A nanobody against a DUF1700 protein of Streptococcus equi

The target is a DUF1700 domain-containing protein from Streptococcus equi, and the sequence used here may represent just one domain of it. The site is mostly helical, mixing hydrophobic and charged side chains, with a few loop residues alongside. The binder is a nanobody (VHH) of 120 residues.

Target sequence: MTKQDFLDKLKQQINHLPQKDYQEIIDHFTEYFDEAGPDHEQAILKELGNPEDIAKELLKALDLPEKNRRR

Starting nanobody: QVKLQQSGGGLVQPGGSLRLSCAASESIYGMNVLGWYRQAPGNQRELVATILGDYIIYYADSVKGRFTISRDNAKNTVYLQMNNLEPGDTAVYYCNLRRLRSGEEASDYWGQGTQVTVSS

This is the structural model for those sequences.
Amino acid sequence: MTKQDFLDKLKQQINHLPQKDYQEIIDHFTEYFDEAGPDHEQAILKELGNPEDIAKELLKALDLPEKNRRR
Amino acid sequence: QVKLQQSGGGLVQPGGSLRLSCAASESIYGMNVLGWYRQAPGNQRELVATILGDYIIYYADSVKGRFTISRDNAKNTVYLQMNNLEPGDTAVYYCNLRRLRSGEEASDYWGQGTQVTVSS
Repeated sequence: MTKQDFLDKLKQQINHLPQKDYQEIIDHFTEYFDEAGPDHEQAILKELGNPEDIAKELLKALDLPEKNRRR
Repeated sequence: QVKLQQSGGGLVQPGGSLRLSCAASESIYGMNVLGWYRQAPGNQRELVATILGDYIIYYADSVKGRFTISRDNAKNTVYLQMNNLEPGDTAVYYCNLRRLRSGEEASDYWGQGTQVTVSS
């Protein structure tokens, strides 16, 4: 999985949020990767793991609404 | 193993202010959600505020507009500024660090607790 693949999947999991929350979350993850640099991308991706699980944990921790997944 | 050392707290009159601090033994930036919880006697622990990075912040409705969560990455410290305190804010306050990672192995770390008492 690439950095861009991770971010694209994360966006899909949080695109229901208000634009401000959505953009701030994406900017935070992007900056985290950018500050670490390309040599550390795979280590970060391995530590974070599945972007869908990260989105669930993030939304829960920040008391943000989860995406409707079971209708 | 992350250690969280809390400071601040104490006794204040209604309308007063306090600043709580929580110093972490590791970096608090990145994929760590920092938070403040509180527990009054006879009640469940409740979420007060959380922060991820610099700008992703949540507040419980009961404290919105009165409390401010912030961080100092150079000191690995998260703060809770509490203004216009009310007797209902009396509780033990706990800081929390949740490291974001995939799966059931996400890690929560808790500070030792700091008493805040709002009374005349």

All structures and outcomes here come from computation, and none from measurement. Residues are numbered sequentially along each chain, without an antibody numbering scheme. Every mutation is in the nanobody, and each trial is built on and compared with the reference, the best design up to that point.

1. The binder bearing R101G, in CDR3, is predicted to perform like the reference. The arginine only grazes target E47, L48, I54 and E57, while the glycine makes a backbone hydrogen bond to E57. Despite the acidic neighbors, the long positive side chain appears dispensable. The mutation is not kept.

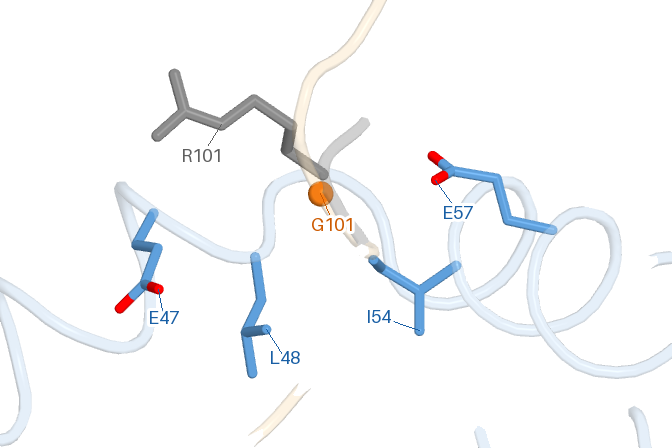
R101G beside target E47, L48, I54 and E57, with the old side chain gray, the new one orange and target residues blue. These views use one predicted model apiece and draw its polar contacts as dashes; only those that persist from model to model count as bonds in the text.

2. With G53H in CDR2, predicted binding is far worse than that of the reference. The glycine lies just within reach of target H28, and the histidine variant has no reliable bound structure. The position may lack room for a ring, or the loop may need a backbone shape that glycine adopts most easily. G53 stays.

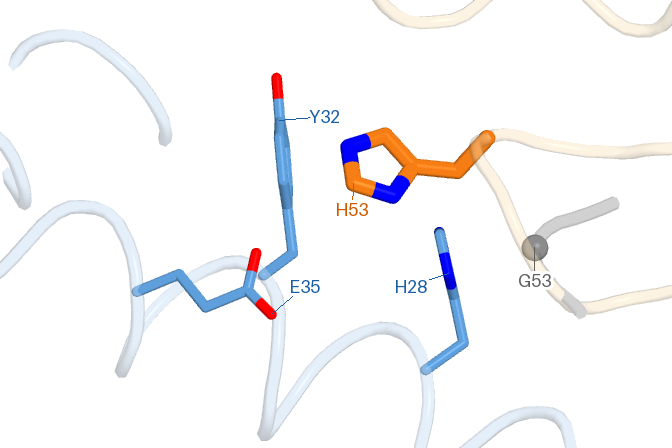
G53H with target H28, Y32 and E35.

3. According to the structural model, M31F in CDR1 leaves binding about the same. The methionine rests against target H28, F29, Y32 and L48. Phenylalanine keeps these contacts and reaches target I44, while binder Y29 settles against target Y32. This largely aromatic patch seems to accept either hydrophobic side chain without rewarding the extra contact. The mutation is not kept.

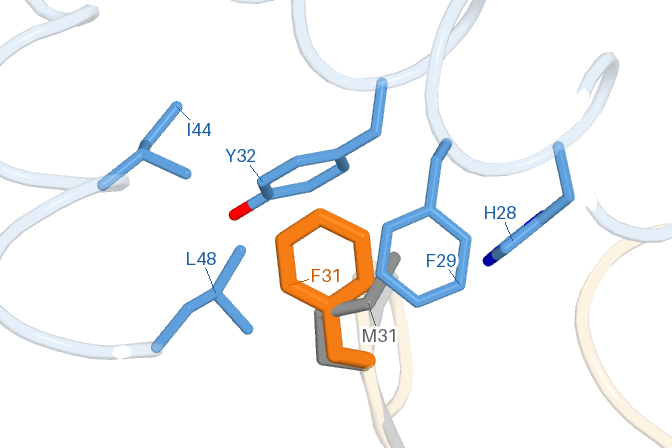
M31F with target H28, F29, Y32, I44 and L48.

4. R98Y, L100F and S102R, all in CDR3, are together expected to weaken binding greatly. In the reference, binder R98 skims target E57, K60 and A61, binder L100 lies against target E57 and L58, and binder S102 hydrogen-bonds to target L48, N50 and D53. The variant cannot be placed with confidence. Two new rings and a long arginine may crowd the loop, but no single mutation can be blamed, and all are discarded.

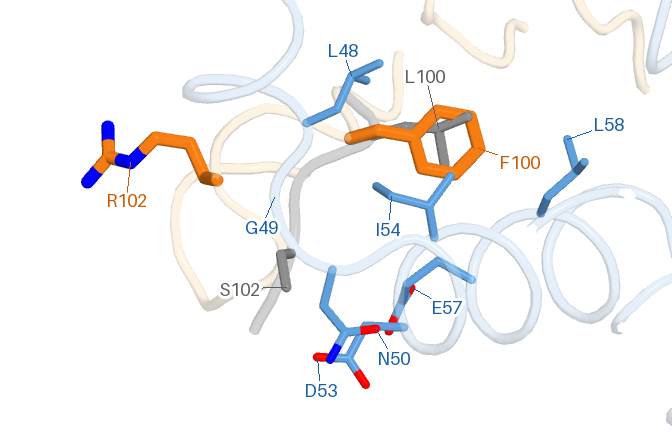
S102R and L100F, overlaid on the earlier design's pose, with target L48, N50, D53, E57 and L58.

5. S102D, in CDR3, probably makes a much worse binder. The serine pairs its backbone with that of target L48, lies against G49 and N50, and hydrogen-bonds to D53 and the N50 backbone. No dependable complex emerges with aspartate. A carboxylate would plausibly be repelled by target D53 and fit poorly among backbone carbonyls, so the serine remains.

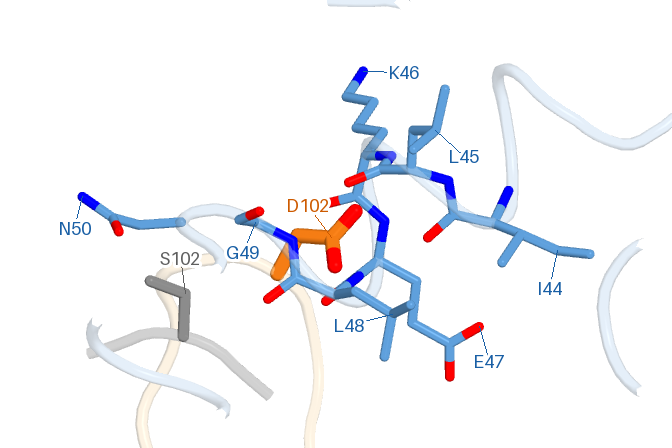
S102D, overlaid on the earlier design's pose, with target E47, L48, G49 and N50.

6. The binder bearing M31L in CDR1 with T50M and G53Y in CDR2 is predicted to fall far short of the reference. Its binding mode is unresolved. Leucine preserves the hydrophobic character of position 31, but methionine lacks the hydroxyl of binder T50, a residue that hydrogen-bonds to the backbone of target A61. Tyrosine puts a ring at position 53, as in trial 2, which could be enough to explain the loss. None is kept.

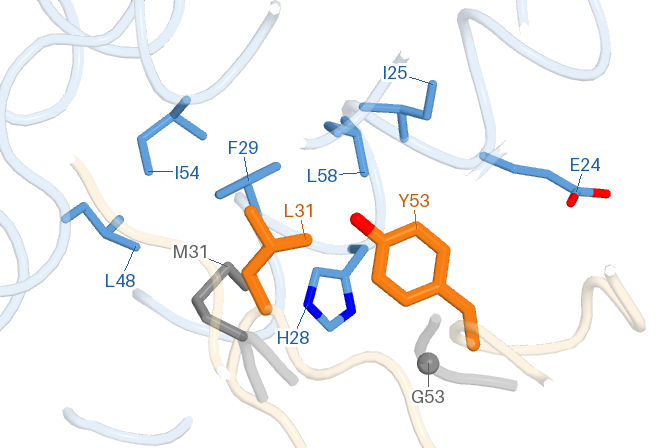
M31L and G53Y with target I25, H28, F29, L48 and L58.

7. With L52I in CDR2 and R98K and S102P in CDR3, modelled binding is far worse than the reference's. The model settles on no clear complex. Isoleucine reshapes the side chain resting on target H28, and lysine retains the charge at position 98. Proline removes both the hydroxyl and the backbone NH from a residue that hydrogen-bonds around target L48, making it a likely but unproven culprit. The reference stands.

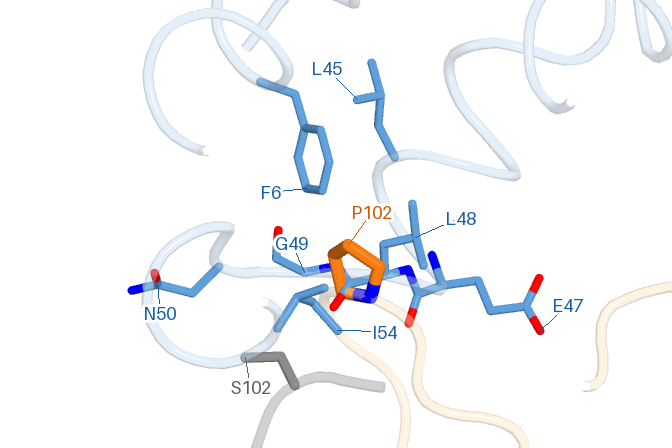
S102P, overlaid on the earlier design's pose, with target E47, L48, G49 and N50.

8. In the structural model, Y58H in CDR2 leaves binding essentially unchanged. Both tyrosine and histidine lie against target L62 and D63 and hydrogen-bond to D63. A smaller ring that can still donate a hydrogen bond apparently does the same job. The tyrosine is retained.

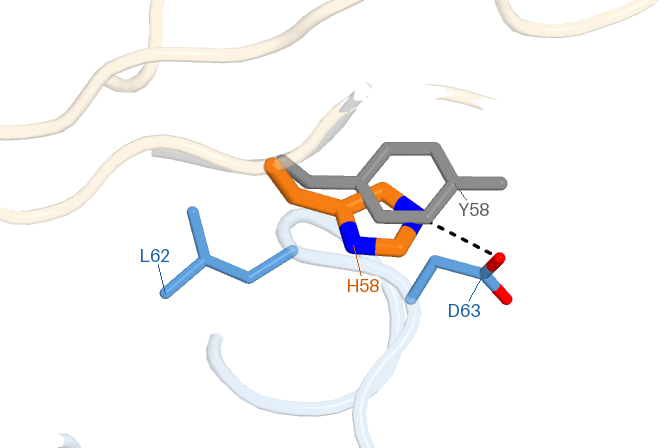
Y58H with target L62 and D63.

9. L52R, G53L and I56T, all in CDR2, are expected to weaken binding severely. In the reference, binder L52 rests on target H28, and binder I56 on target E24, I25 and L62. The variant has no trustworthy bound arrangement. It makes both of these side chains more polar and also replaces the sensitive G53, so the causes cannot be separated. All three are dropped.

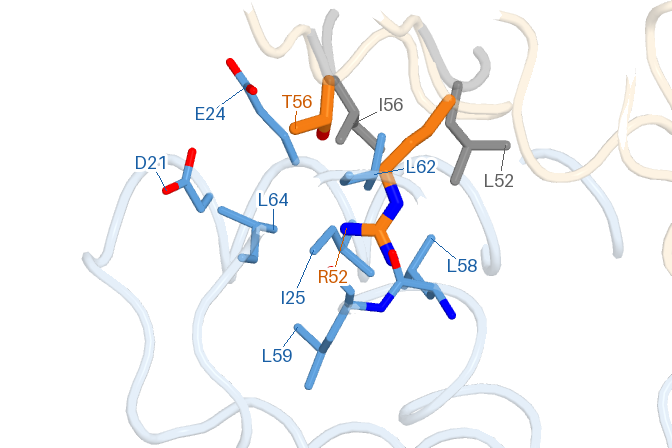
L52R and I56T, overlaid on the earlier design's pose, with target E24, I25, L58 and L62.

10. R98W, in CDR3, probably makes a worse binder. The arginine makes only glancing contact with target E57, K60 and A61, and the tryptophan variant is not placed reliably, so contacts offer little explanation. A rigid, neutral ring may suit this charged stretch of helix less well than a flexible cation. The mutation is rejected.

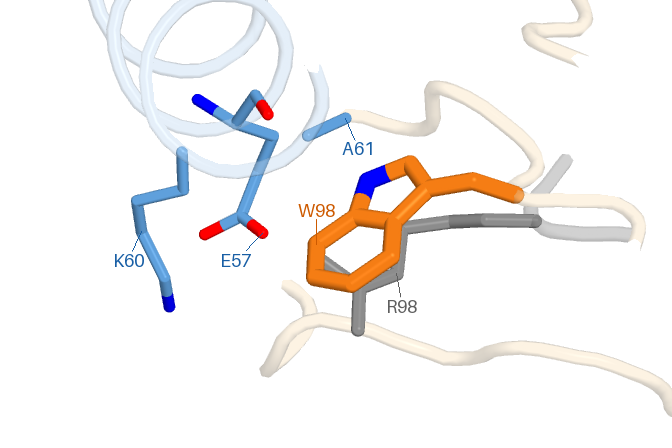
R98W with target E57, K60 and A61.

11. The binder bearing Y58L, in CDR2, is predicted to underperform the reference. Leucine still lies against target L62 and D63 but cannot hydrogen-bond to D63, and a new contact between binder Y29 and target Y32 does not compensate. Taken with trial 8, this suggests that position 58 benefits from a polar group facing the aspartate. The tyrosine stays.

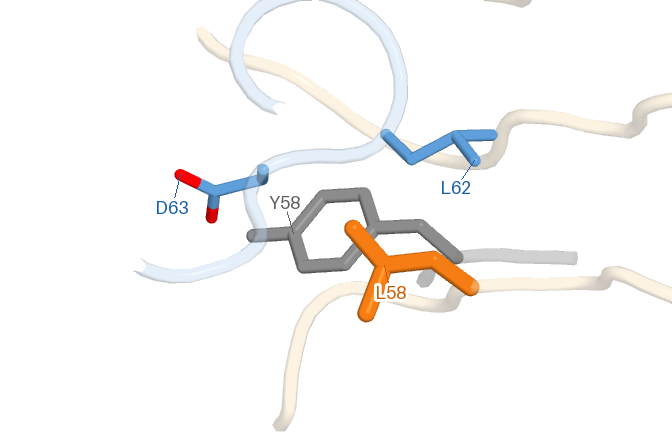
Y58L with target L62 and D63.

12. With G53E and Y58L in CDR2 and G103Q in CDR3, computed binding is far worse than that of the reference. No convincing complex forms in the model. Y58L alone costs less, which implicates at least one of the glycine replacements. These add side chains where binder G53 just reaches target H28 and binder G103 just reaches target D53. None is carried forward.

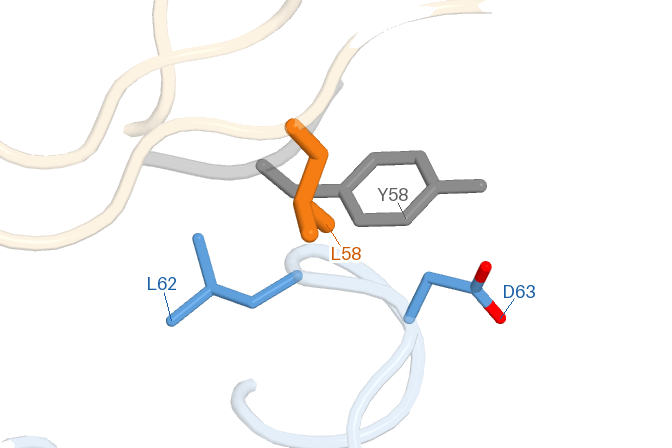
Y58L, as part of this variant, with target L62 and D63.

13. According to the structural model, Y29P in CDR1, I56S in CDR2 and S102G in CDR3 together increase binding. Binder Y29 only brushed target E31 and E35, and the proline has no lasting contact. Neither does S56, which gives up the isoleucine's hold on target E24, I25 and L62. G102 loses the serine's contacts with target G49, N50 and D53 but pairs its backbone with both E47 and L48.

Elsewhere, binder T50 and I57 now meet target L62, and binder L52 meets target I25. Binder G30 loses its hydrogen bond to target H28, and binder Y58 draws away from target L62. The loops seem to reseat, though no single mutation can take the credit. This variant becomes the reference.

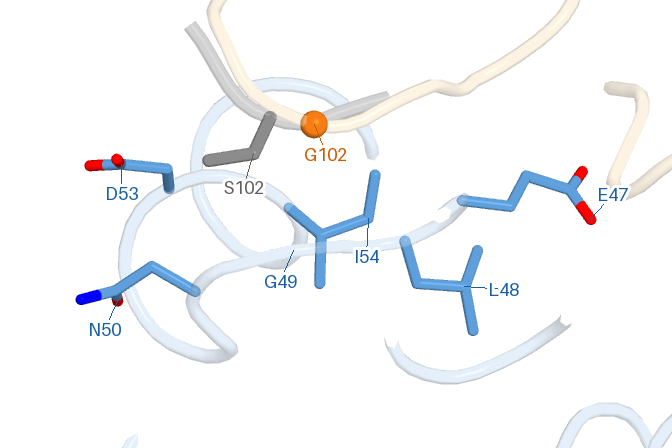
S102G with target E47, L48, G49, N50 and D53.

14. G30D in CDR1, with R99S and A106V in CDR3, is expected to weaken binding greatly. The original residues are all marginal contacts: binder G30 with target Y32 and E47, binder R99 with target E47, and binder A106 with target E57. The variant's position on the target is uncertain. Adding an acid and removing a base near target E47 may be electrostatically unfavorable, but neither is tested alone. The set is discarded.

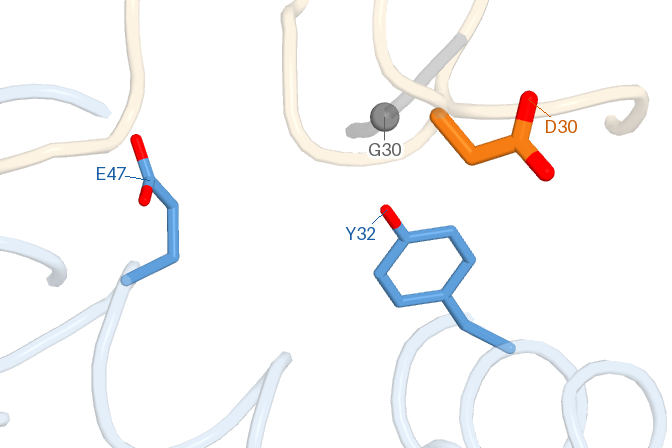
G30D with target Y32 and E47.

15. I57T and Y58I in CDR2, with R98Y in CDR3, probably make a much worse binder. In the present reference, binder I57 rests on target L62, and binder R98 lies against target A61 and forms a salt bridge with E57, close to the like-charged K60. The variant yields no reliable structure of the complex. Losing that cation, shrinking I57 and leaving position 58 nonpolar could each contribute. The reference is unchanged.

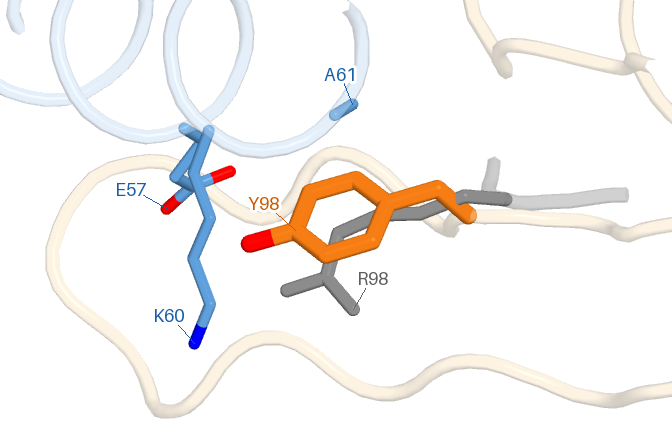
R98Y with target E57, K60 and A61.

16. The binder bearing G30A in CDR1, G53F in CDR2 and L100Y in CDR3 is predicted to perform far below the reference. It has no well-defined binding mode. Both glycines lie at the fringe of contact, and tyrosine replaces a leucine fitted against target E57 and L58. Because a ring at position 53 is already damaging alone, the result says little about the other two mutations. None is kept.

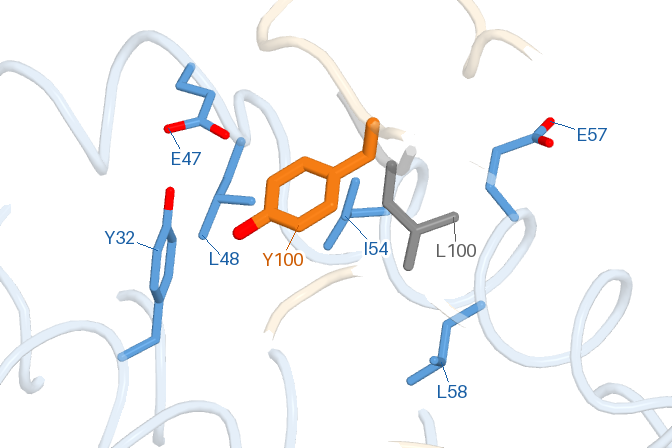
L100Y, overlaid on the earlier design's pose, with target L48, I54, E57 and L58.

17. With Y58R in CDR2, predicted binding is far better than that of the reference. The tyrosine by now only grazes target L62 and D63, whereas arginine forms a salt bridge with D63 and a hydrogen bond to its backbone. Binder T50 gains a hydrogen bond to the target L62 backbone, and binder Y55 gains contact with target D27 and H28. Binder R98 loses both its salt bridge to target E57 and its closeness to K60. Arginine's reach and charge plausibly account for the gain, in keeping with the polar preference seen in trials 8 and 11. This variant becomes the reference.

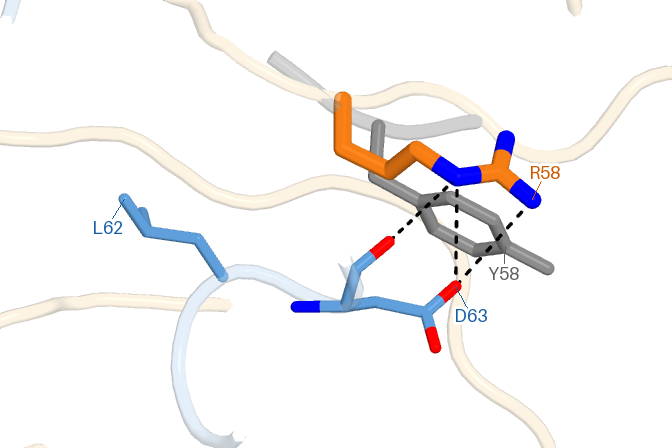
Y58R with target L62 and D63.

18. In the structural model, T50L, Y55D and I57K, all in CDR2, sharply decrease binding. In the reference, binder T50 hydrogen-bonds to the target L62 backbone, and binder I57 lies against target L62 and L64. Binder Y55 covers target E24, D27, H28 and E31, hydrogen-bonding to E31. The variant cannot be positioned reliably. It removes a hydroxyl, puts an acid among acids and brings a charge up to two leucines, any of which might be costly. All are dropped.

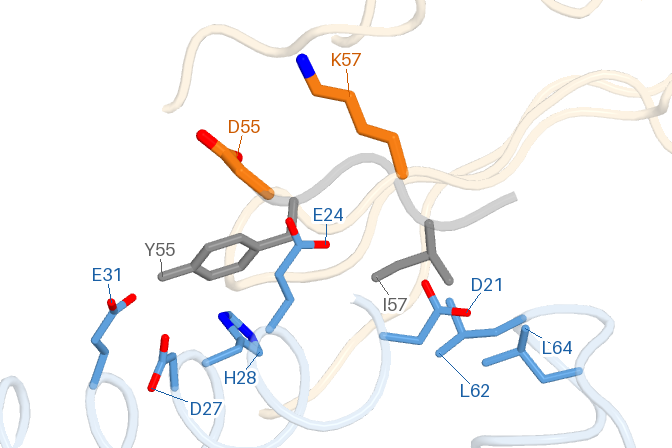
Y55D and I57K, overlaid on the earlier design's pose, with target E24, D27, E31, L62 and L64.

19. M31I in CDR1, I57M in CDR2 and R98K in CDR3 are together expected to strengthen binding. Binder I31 keeps the methionine's contacts with target H28, F29 and Y32, and binder K98 keeps the arginine's contact with target A61. Binder M57 leaves target L62 and L64 and only brushes K20.

Nearby, binder S56 gains a hydrogen bond to target E24, and binder R58 a salt bridge to target D21, while binder T50 loses target L62 and binder Y55 loses target E24. The benefit may come from this rearrangement of CDR2 toward the acidic helix, but it cannot be assigned to one mutation. The variant becomes the reference.

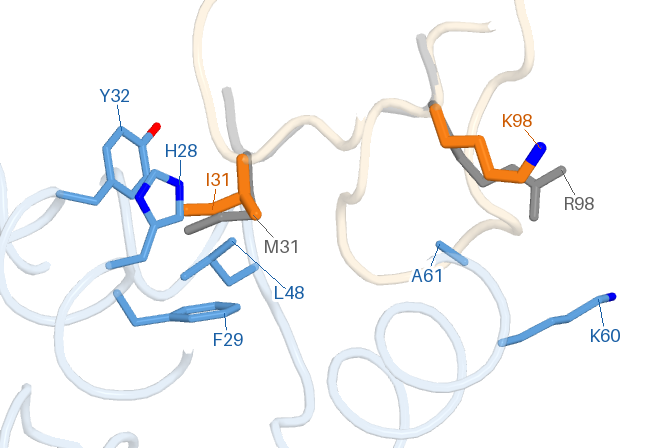
M31I and R98K with target H28, F29, Y32, K60 and A61.

The best design overall is that of trial 19, carrying Y29P, M31I, I56S, I57M, Y58R, R98K and S102G. It is predicted to bind far better than the starting nanobody, and its interface is modelled with confidence.

Final nanobody: QVKLQQSGGGLVQPGGSLRLSCAASESIPGINVLGWYRQAPGNQRELVATILGDYSMRYADSVKGRFTISRDNAKNTVYLQMNNLEPGDTAVYYCNLKRLRGGEEASDYWGQGTQVTVSS

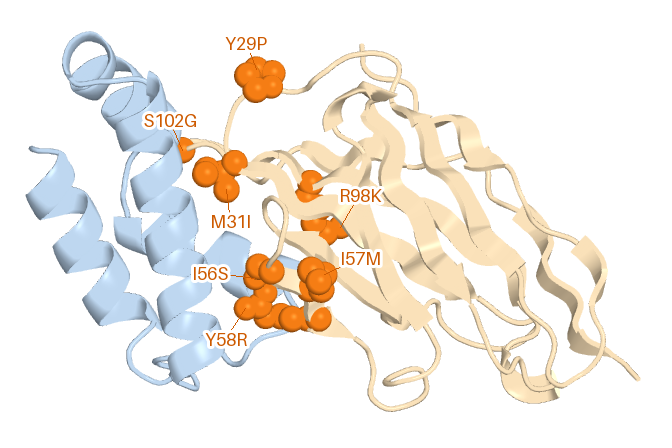
The whole final complex, with the target pale blue, the binder pale orange and the side chains that differ from the start as orange spheres.

Against this target, the predictions favor a hydrophobic center with polar contacts around it. Binder position 31 suits a hydrophobic side chain against target H28, F29 and Y32. Binder L52 covers target I25, H28, L58 and L62, binder V33 meets target A61 and L62, and binder L100 meets target E57 and L58. The best replacements for these three remain unknown, as none is mutated alone.

At the edge, the predictions favor arginine at binder position 58, the one mutation shown to help by itself. It pairs with target D63 when introduced, and with D21 and E24 in the final design, where binder S56 also hydrogen-bonds to E24 and framework L47 lies against D63. A flexible cation appears suitable at binder position 98, beside target A61, and a small uncharged residue at 102, where glycine pairs with the backbone of target E47 and L48.

The predictions disfavor aspartate at binder position 102, tryptophan at 98 and leucine at 58. They also argue for keeping glycine at 53, since every variant that replaces it is modelled to bind far worse.